Nanobody variants against a Clostridium HesB-like selenoprotein

The target is the HesB-like selenoprotein from Clostridium: MSFMQVSDEAYEEFKSFLVNTNMQDFNLRITYLGRNCKEVTFNLDYGVKGDNDVSEQVKDITFIIDKEALEEFEGFTILSNNENKGQGLELKAVKVPESPCTVCPGC

The starting nanobody, numbered sequentially rather than by an antibody scheme, is: EVQLVESGGGVVQPGGSLRLSCAASGFTFPPLFMYWYRQAAGIERELIASISSGGSTNYVDSVKGRFTISRDNSENTMYLQMNSLRAEDTGLYYCAAIAARGNGIYLEPDYWGQGTLVTVSS

The predicted pose of the binder on its target:
Amino acid sequence: MSFMQVSDEAYEEFKSFLVNTNMQDFNLRITYLGRNCKEVTFNLDYGVKGDNDVSEQVKDITFIIDKEALEEFEGFTILSNNENKGQGLELKAVKVPESPCTVCPGC
Amino acid sequence: EVQLVESGGGVVQPGGSLRLSCAASGFTFPPLFMYWYRQAAGIERELIASISSGGSTNYVDSVKGRFTISRDNSENTMYLQMNSLRAEDTGLYYCAAIAARGNGIYLEPDYWGQGTLVTVSS
């Protein structure tokens, strides 16, 4: 199952990032950390696939996400600097679910 | 505002030890990755060690076995224990961080400290 959208150009820039930061392990987990009204926040770290995970190998890199993240975000994209209109190499969700700002009384 | 502030630099003899600290403030989540870089005079800044938010560490070969990176996420502080210091370890030591921003992760260090000087000389 493919959940990673990574062009050859984005792969090369991402691989350069991993090498330039001396990462020794190319098994990488993307984890949902939380959100506010506008933004969702993710972590990237080394990981090992468990029973509640899916994984995809993009050349020599293995990406790991849990099944809930796949359902909620539909996967992840890595954008090269050029694809990101000069904004830098970025890893982001394919879909960011609309979250109504929760208006709590007294907020 | 996000800040990284290094401390602990100084002058030490070869074979000596120093412990550097990098205090991080203003982050909504602990930084995803934190790094120590060093820059000797006339040389480009080089990565020497990294640590993930989960505590996984990496070192370049020139410091393996001599330097230990660690972090305390509850205090938002990273440390570098430097042992068996050599003259070639002399330089300005920077901490750097990657933090989440927007709906993604920008994959280069976004935040840098001002540096703390380490001098190893007889």

All structures and effects on binding here are computed predictions, not laboratory measurements.

The first design puts leucine in place of Ile105, a residue in the binder's CDR3 loop that rests against target Phe42 and Asn43. This variant is predicted to bind less tightly than the start. Leucine keeps the backbone hydrogen bond to target Leu91 but trades both packing partners for that residue, suggesting that isoleucine's branching fits better.

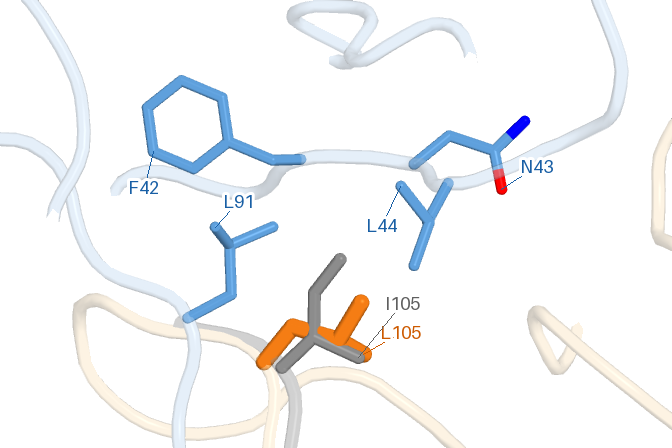
Leucine (orange) replaces Ile105 (gray) near target Phe42, Asn43 and Leu91 (blue). The close-ups each come from a single predicted structure, whose polar contacts are dashed; the description keeps to bonds found in a majority of the models.

Next, the same leucine is paired with asparagine in place of Tyr59, whose backbone hydrogen-bonds to target Asn22. Predicted binding is again worse than the start's. The bond survives, since it needs no particular side chain, while Leu105 loses the same contacts as before.

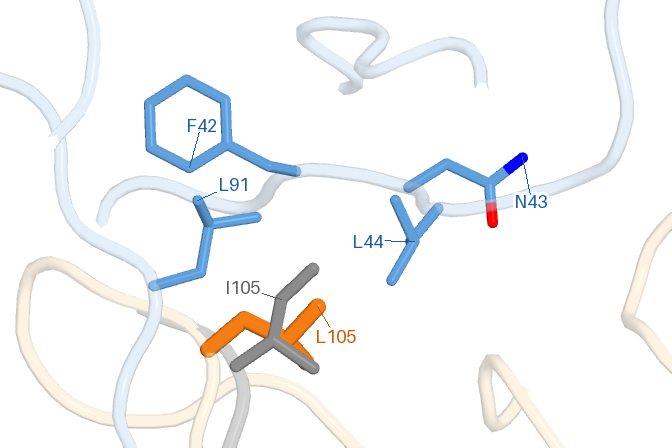
Leucine replaces Ile105 beside target Phe42, Asn43 and Leu91.

Now take phenylalanine in place of Ser56, which touches target Tyr46, and arginine in place of Asp110, which has no stable partner. The pair helps predicted binding and is carried forward. The ring lies against target Asp45 and Tyr46, and arginine hydrogen-bonds to the backbone of target Gln87. Either could explain the gain.

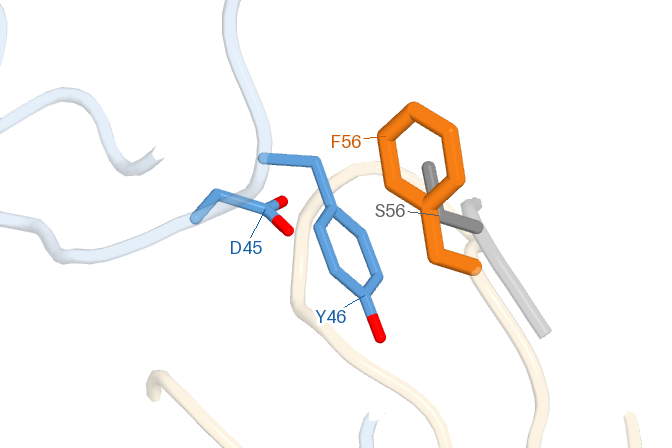
Phenylalanine replaces Ser56 beside target Asp45 and Tyr46.

Serine then returns in place of Phe56, removing that ring, with threonine in place of Asn58, which touches target Asn22. The model suggests that this enhances recognition, making it the best design so far. Ser56 touches only target Tyr46, but Thr58 meets target Asn22 and Gln24 and hydrogen-bonds to the former's backbone, which may outweigh the lost packing.

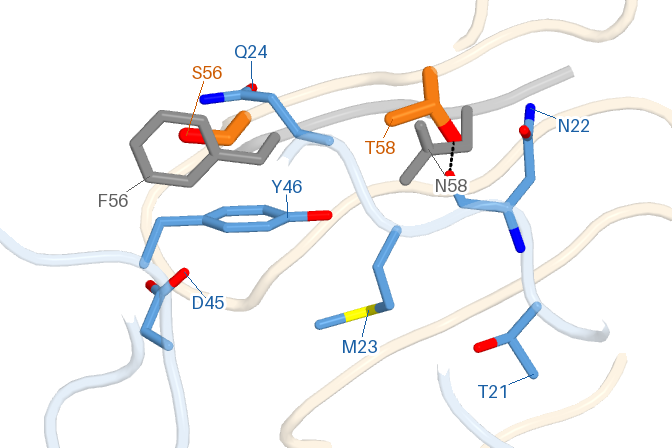
Threonine replaces Asn58 and serine replaces Phe56 near target Asn22, Gln24 and Tyr46.

The next design has proline in place of Leu107 and aspartate in place of Glu108. The leucine sits among target Phe14, Phe17, Leu89 and Leu91, while the glutamate grazes Phe17. As modelled, the changes severely impair binding, and no reliable complex emerges. Proline lacks an amide hydrogen and may break the backbone pairing with target Leu89, though it is not tested alone.

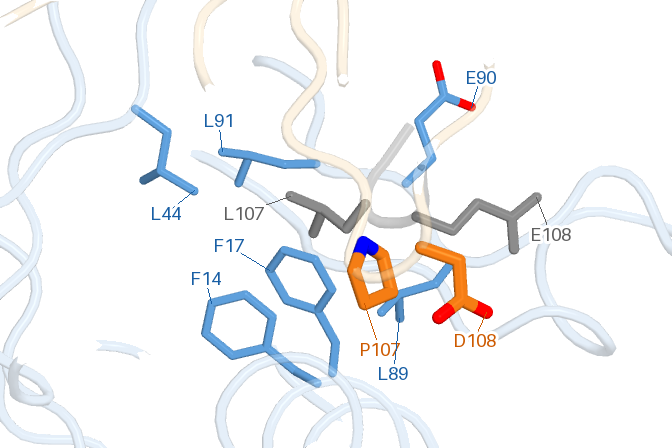
Proline replaces Leu107 and aspartate replaces Glu108, overlaid on the earlier pose near target Phe14, Phe17 and Leu89.

Another design puts phenylalanine in place of Leu107 in that hydrophobic cluster, tyrosine in place of Phe29 against target Leu33 and Thr41, and histidine in place of Arg110, the partner of target Gln87. It is predicted to bind more tightly than the best design so far, and all three changes stay. Phe107 additionally reaches target Leu44, Tyr29 keeps the same neighbors, and His110 loses the hydrogen bond. Binder Tyr106 also gains a bond to target Glu90. Fuller packing by the larger ring at 107 is one plausible cause.

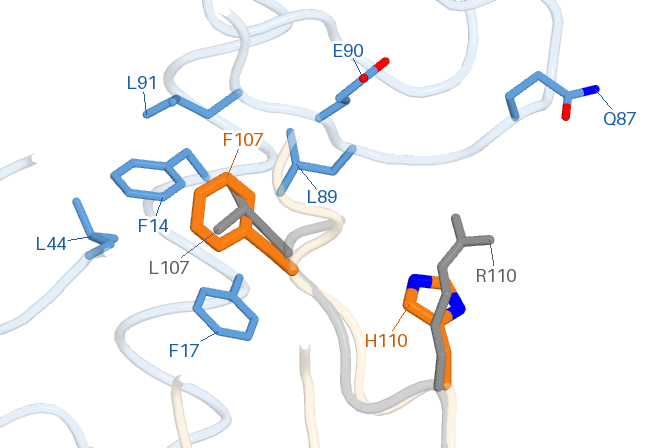
Phenylalanine replaces Leu107 and histidine replaces Arg110 near target Phe14, Phe17, Leu44 and Gln87.

Next come glutamate in place of Gly104, which skims target Glu90, Leu91 and Lys92, asparagine in place of Ile105 beside target Phe42 and Asn43, and leucine in place of Phe107 in the cluster. Computed binding is far worse than that of the best design so far, with no dependable placement of the binder. Putting polar groups against a hydrophobic surface may contribute.

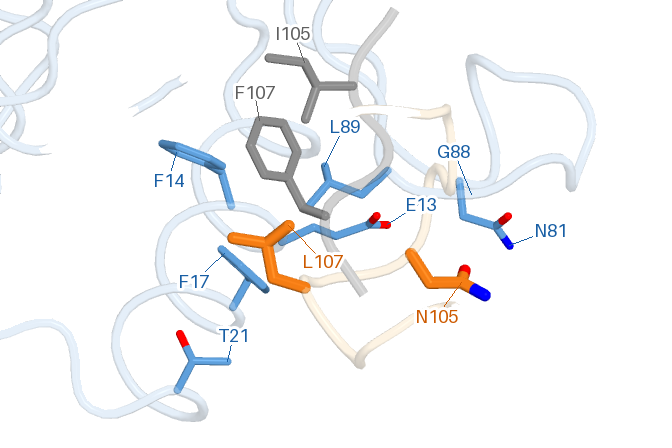
Leucine replaces Phe107 and asparagine replaces Ile105, overlaid on the earlier pose with target Phe14, Phe17 and Leu89.

Consider tyrosine in place of Gly54, whose backbone bonds to target Asp45, with methionine in place of Ile105 against target Phe42 and Asn43. The combination badly hurts predicted binding. The model finds no convincing arrangement, so contacts cannot tell us which change is responsible.

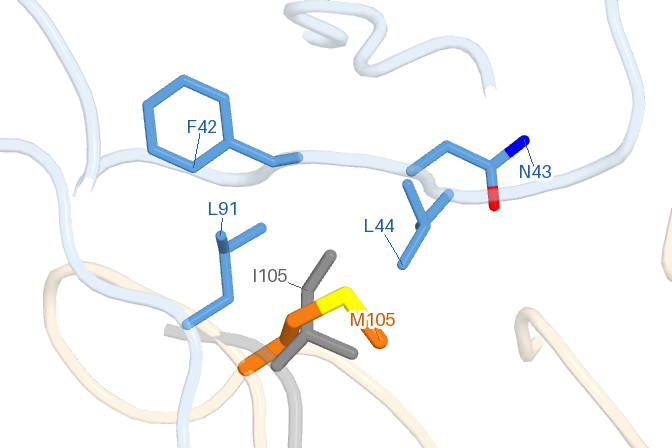
Methionine replaces Ile105 near target Phe42, Asn43 and Leu91.

The following design has aspartate in place of Tyr35, which leans on target Thr21, and phenylalanine in place of Glu108, which brushes target Phe17. The model suggests that this greatly hinders recognition. Phe108 finds target Gln87 and Gly88, but Asp35 makes no lasting contact, and binder Leu47 also leaves target Thr21. A short, charged side chain probably cannot supply the ring's packing.

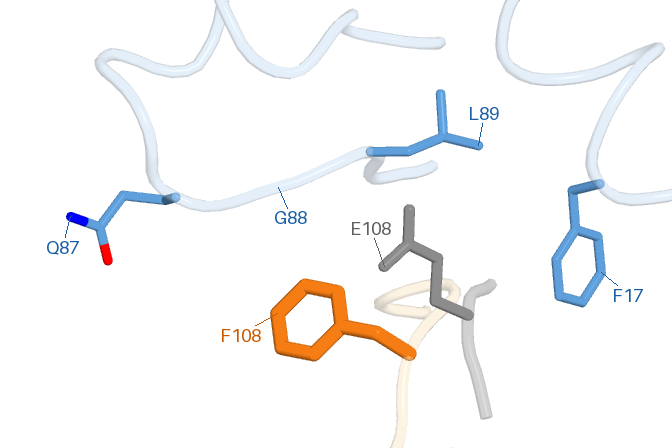
Phenylalanine replaces Glu108 near target Phe17, Gln87 and Gly88.

Phenylalanine in place of Ile105, beside target Phe42 and Asn43, is then combined with leucine in place of Phe107 in the cluster. In the model, this appears to impair binding sharply. Phe105 gains target Leu44 and Leu91 but loses Asn43, while Leu107 falls short of Leu44. A ring at 105 apparently cannot stand in for one at 107.

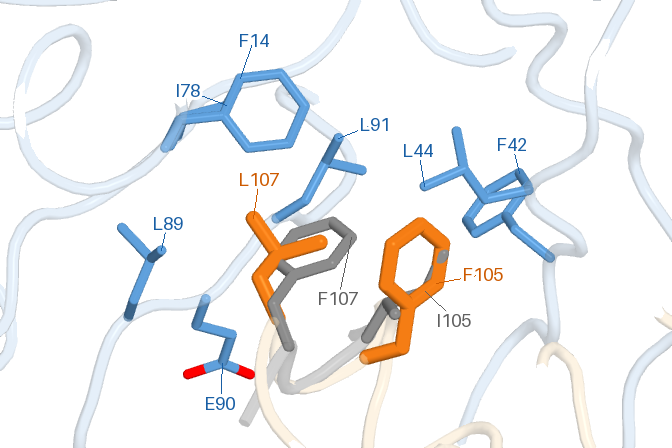
Leucine replaces Phe107 and phenylalanine replaces Ile105 near target Phe14, Phe42, Leu44 and Leu91.

Three changes follow: asparagine in place of Thr58 by target Asn22 and Gln24, proline in place of Ala100, which grazes target Thr41 and Phe42, and isoleucine in place of Phe107 in the cluster. This variant is expected to bind less tightly than the best design so far. Asn58 keeps the bond to target Asn22 and Pro100 rests on target Thr41, but Ile107 misses target Leu44, which may account for part of the decline.

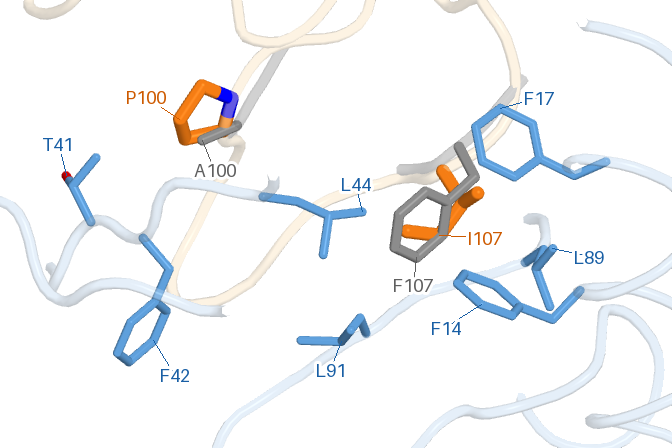
Isoleucine replaces Phe107 and proline replaces Ala100 near target Phe14, Phe17, Thr41 and Leu44.

A single change puts lysine in place of Thr58, which hydrogen-bonds to the backbone of target Asn22 and touches Gln24. Predicted binding is worse than that of the best design so far. Lysine gives up both partners for target Tyr46, and is probably too long to reproduce threonine's close bond.

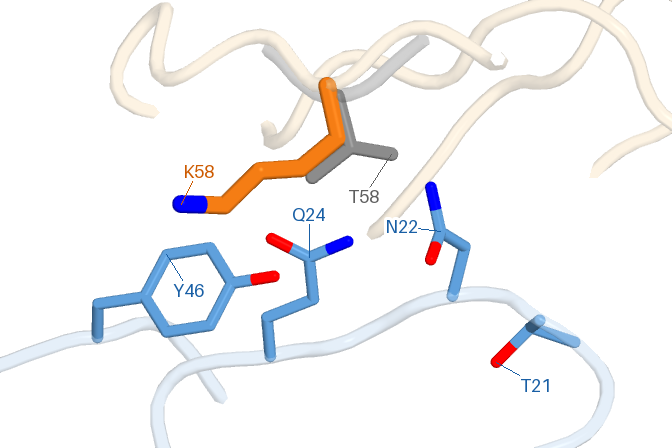
Lysine replaces Thr58 near target Asn22, Gln24 and Tyr46.

Let's look at phenylalanine in place of both Tyr29 and Ile105, with leucine in place of Phe107. The old residues contact, respectively, target Leu33 and Thr41, target Phe42 and Asn43, and the cluster. The set hurts predicted binding greatly. Phe29 shifts from target Leu33 toward Gly34, Arg35 and Asn36, Phe105 loses target Asn43, and Leu107 loses target Leu44. The new contacts seem a poor exchange.

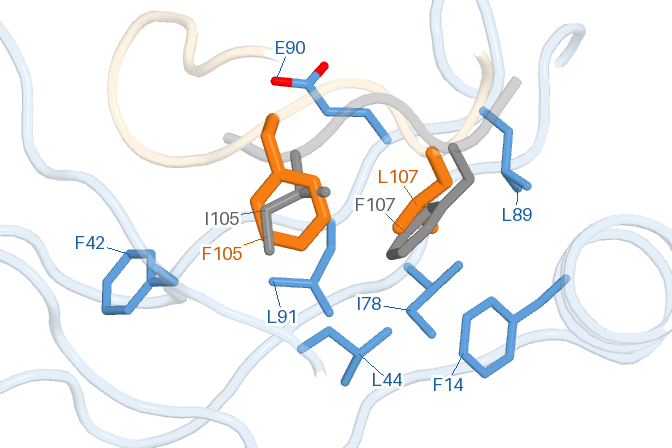
Leucine replaces Phe107 and phenylalanine replaces Ile105 among target Phe14, Phe42, Leu44 and Leu91.

Next is tryptophan in place of Ile105, by target Phe42 and Asn43, with lysine in place of Tyr106, which touches target Gln87 and bonds to Glu90. The model suggests much poorer recognition. Tryptophan moves onto target Leu44 and Leu91, perhaps because it is too bulky for isoleucine's spot. Lysine bonds to the backbone of target Gln87 instead of Glu90, despite the latter's opposite charge.

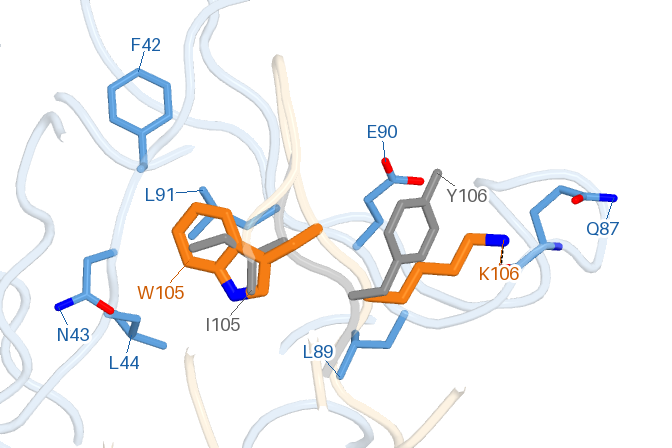
Tryptophan replaces Ile105 and lysine replaces Tyr106 near target Leu44, Gln87, Glu90 and Leu91.

Lysine in place of Thr58, the partner of target Asn22, is also tried with valine in place of Phe107 in the cluster. As modelled, the pair strongly impairs binding. Lysine again lacks the hydrogen bond, and valine reaches neither Leu44 nor Leu91 on the target, likely leaving the cluster underfilled.

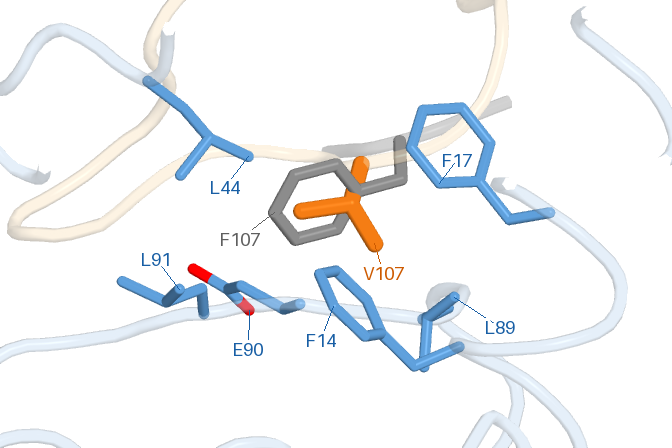
Valine replaces Phe107 near target Phe14, Phe17, Leu44 and Leu91.

Another design has phenylalanine in place of Tyr29, against target Leu33 and Thr41, and leucine in place of Phe107 in the cluster. It is predicted to bind far less tightly than the best design so far. Phe29 keeps both neighbors, whereas Leu107 loses target Leu44 and Leu91. That points toward position 107 without ruling out a role for the tyrosine hydroxyl.

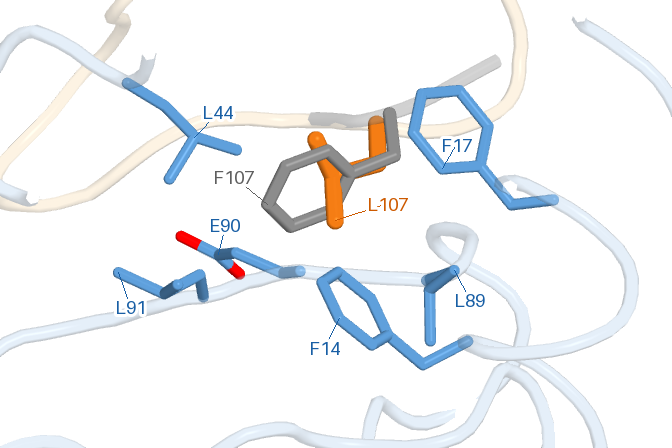
Leucine replaces Phe107 near target Phe14, Phe17, Leu44 and Leu91.

Histidine in place of Ser53, which hydrogen-bonds to target Asn43, comes with tyrosine in place of Ile105, which touches the same asparagine and target Phe42. Computed binding is much worse than that of the best design so far. His53 turns to target Leu33 and Tyr105 to target Leu91, suggesting that neither ring fits where the smaller residue sat.

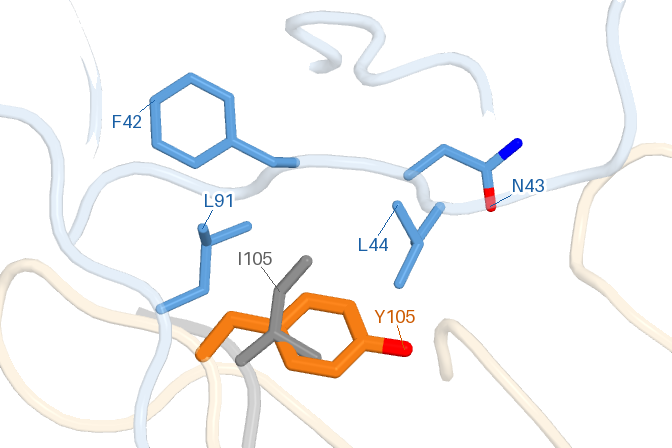
Tyrosine replaces Ile105 near target Phe42, Asn43 and Leu91.

Now consider glutamate in place of Gly54, whose backbone bonds to target Asp45. It helps predicted binding and is kept. Glutamate preserves that bond and lies against the aspartate, which also gains a hydrogen bond from binder Ser53. These additions may outweigh the repulsion expected between two nearby negative charges.

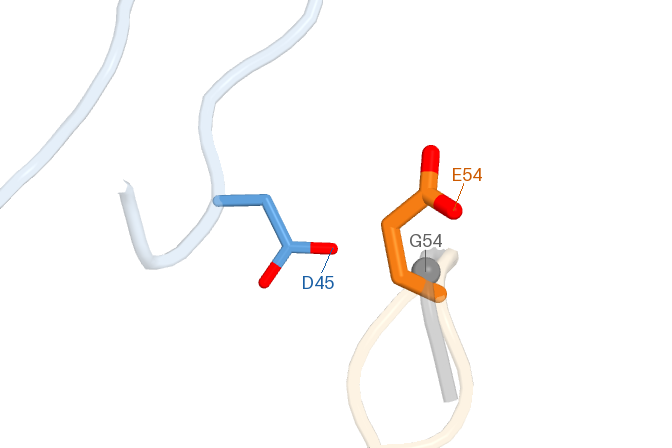
Glutamate replaces Gly54 beside target Asp45.

That design then receives glutamine in place of Ser53, bonded to target Asn43 and Asp45, methionine in place of Ala100, near target Thr41 and Phe42, and isoleucine in place of Glu108, now against target Phe17 and Leu89. The model suggests that these severely hinder recognition. It gives no trustworthy complex, so the cause remains open.

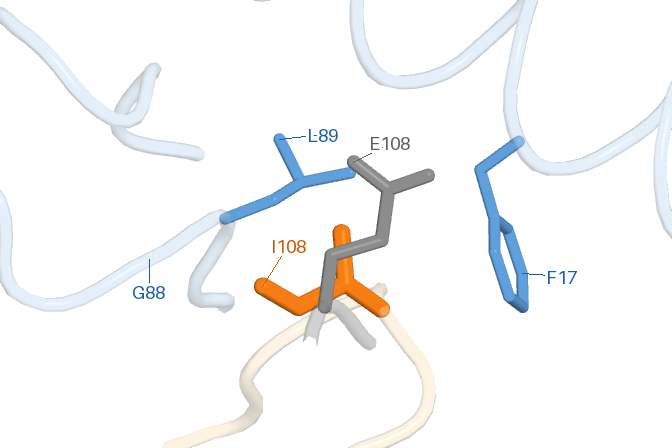
Isoleucine replaces Glu108, overlaid on the earlier pose near target Phe17, Gly88 and Leu89.

The best design overall carries Tyr29, Glu54, Thr58, Phe107 and His110, and is predicted to bind far better than the start, with a confidently modelled interface: EVQLVESGGGVVQPGGSLRLSCAASGFTYPPLFMYWYRQAAGIERELIASISSEGSTTYVDSVKGRFTISRDNSENTMYLQMNSLRAEDTGLYYCAAIAARGNGIYFEPHYWGQGTLVTVSS

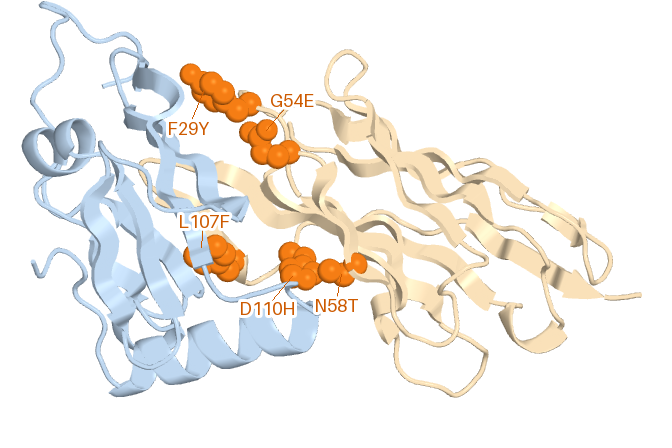
The final complex shows the target in pale blue and the binder in pale orange, with side chains that differ from the start as orange spheres.

The predictions favor a CDR3 that pairs its backbone with target Leu89 and Leu91 and carries well-fitted hydrophobic side chains. At binder position 107 they favor phenylalanine, which spans target Phe14, Phe17, Leu44, Leu89 and Leu91, although it is never changed alone. At 105 they favor isoleucine against target Phe42 and Asn43, where even leucine does worse.

In CDR2, they favor a small hydrogen-bonding serine at 53, glutamate at 54 beside target Asp45, and threonine at 58 reaching the backbone of target Asn22. The best design also has tyrosines at 29, 35 and 106, though their individual worth is untested. The predictions argue against lysine at 58 and, on evidence from combined changes, against rings at 105, proline or smaller aliphatic residues at 107, and aspartate at 35.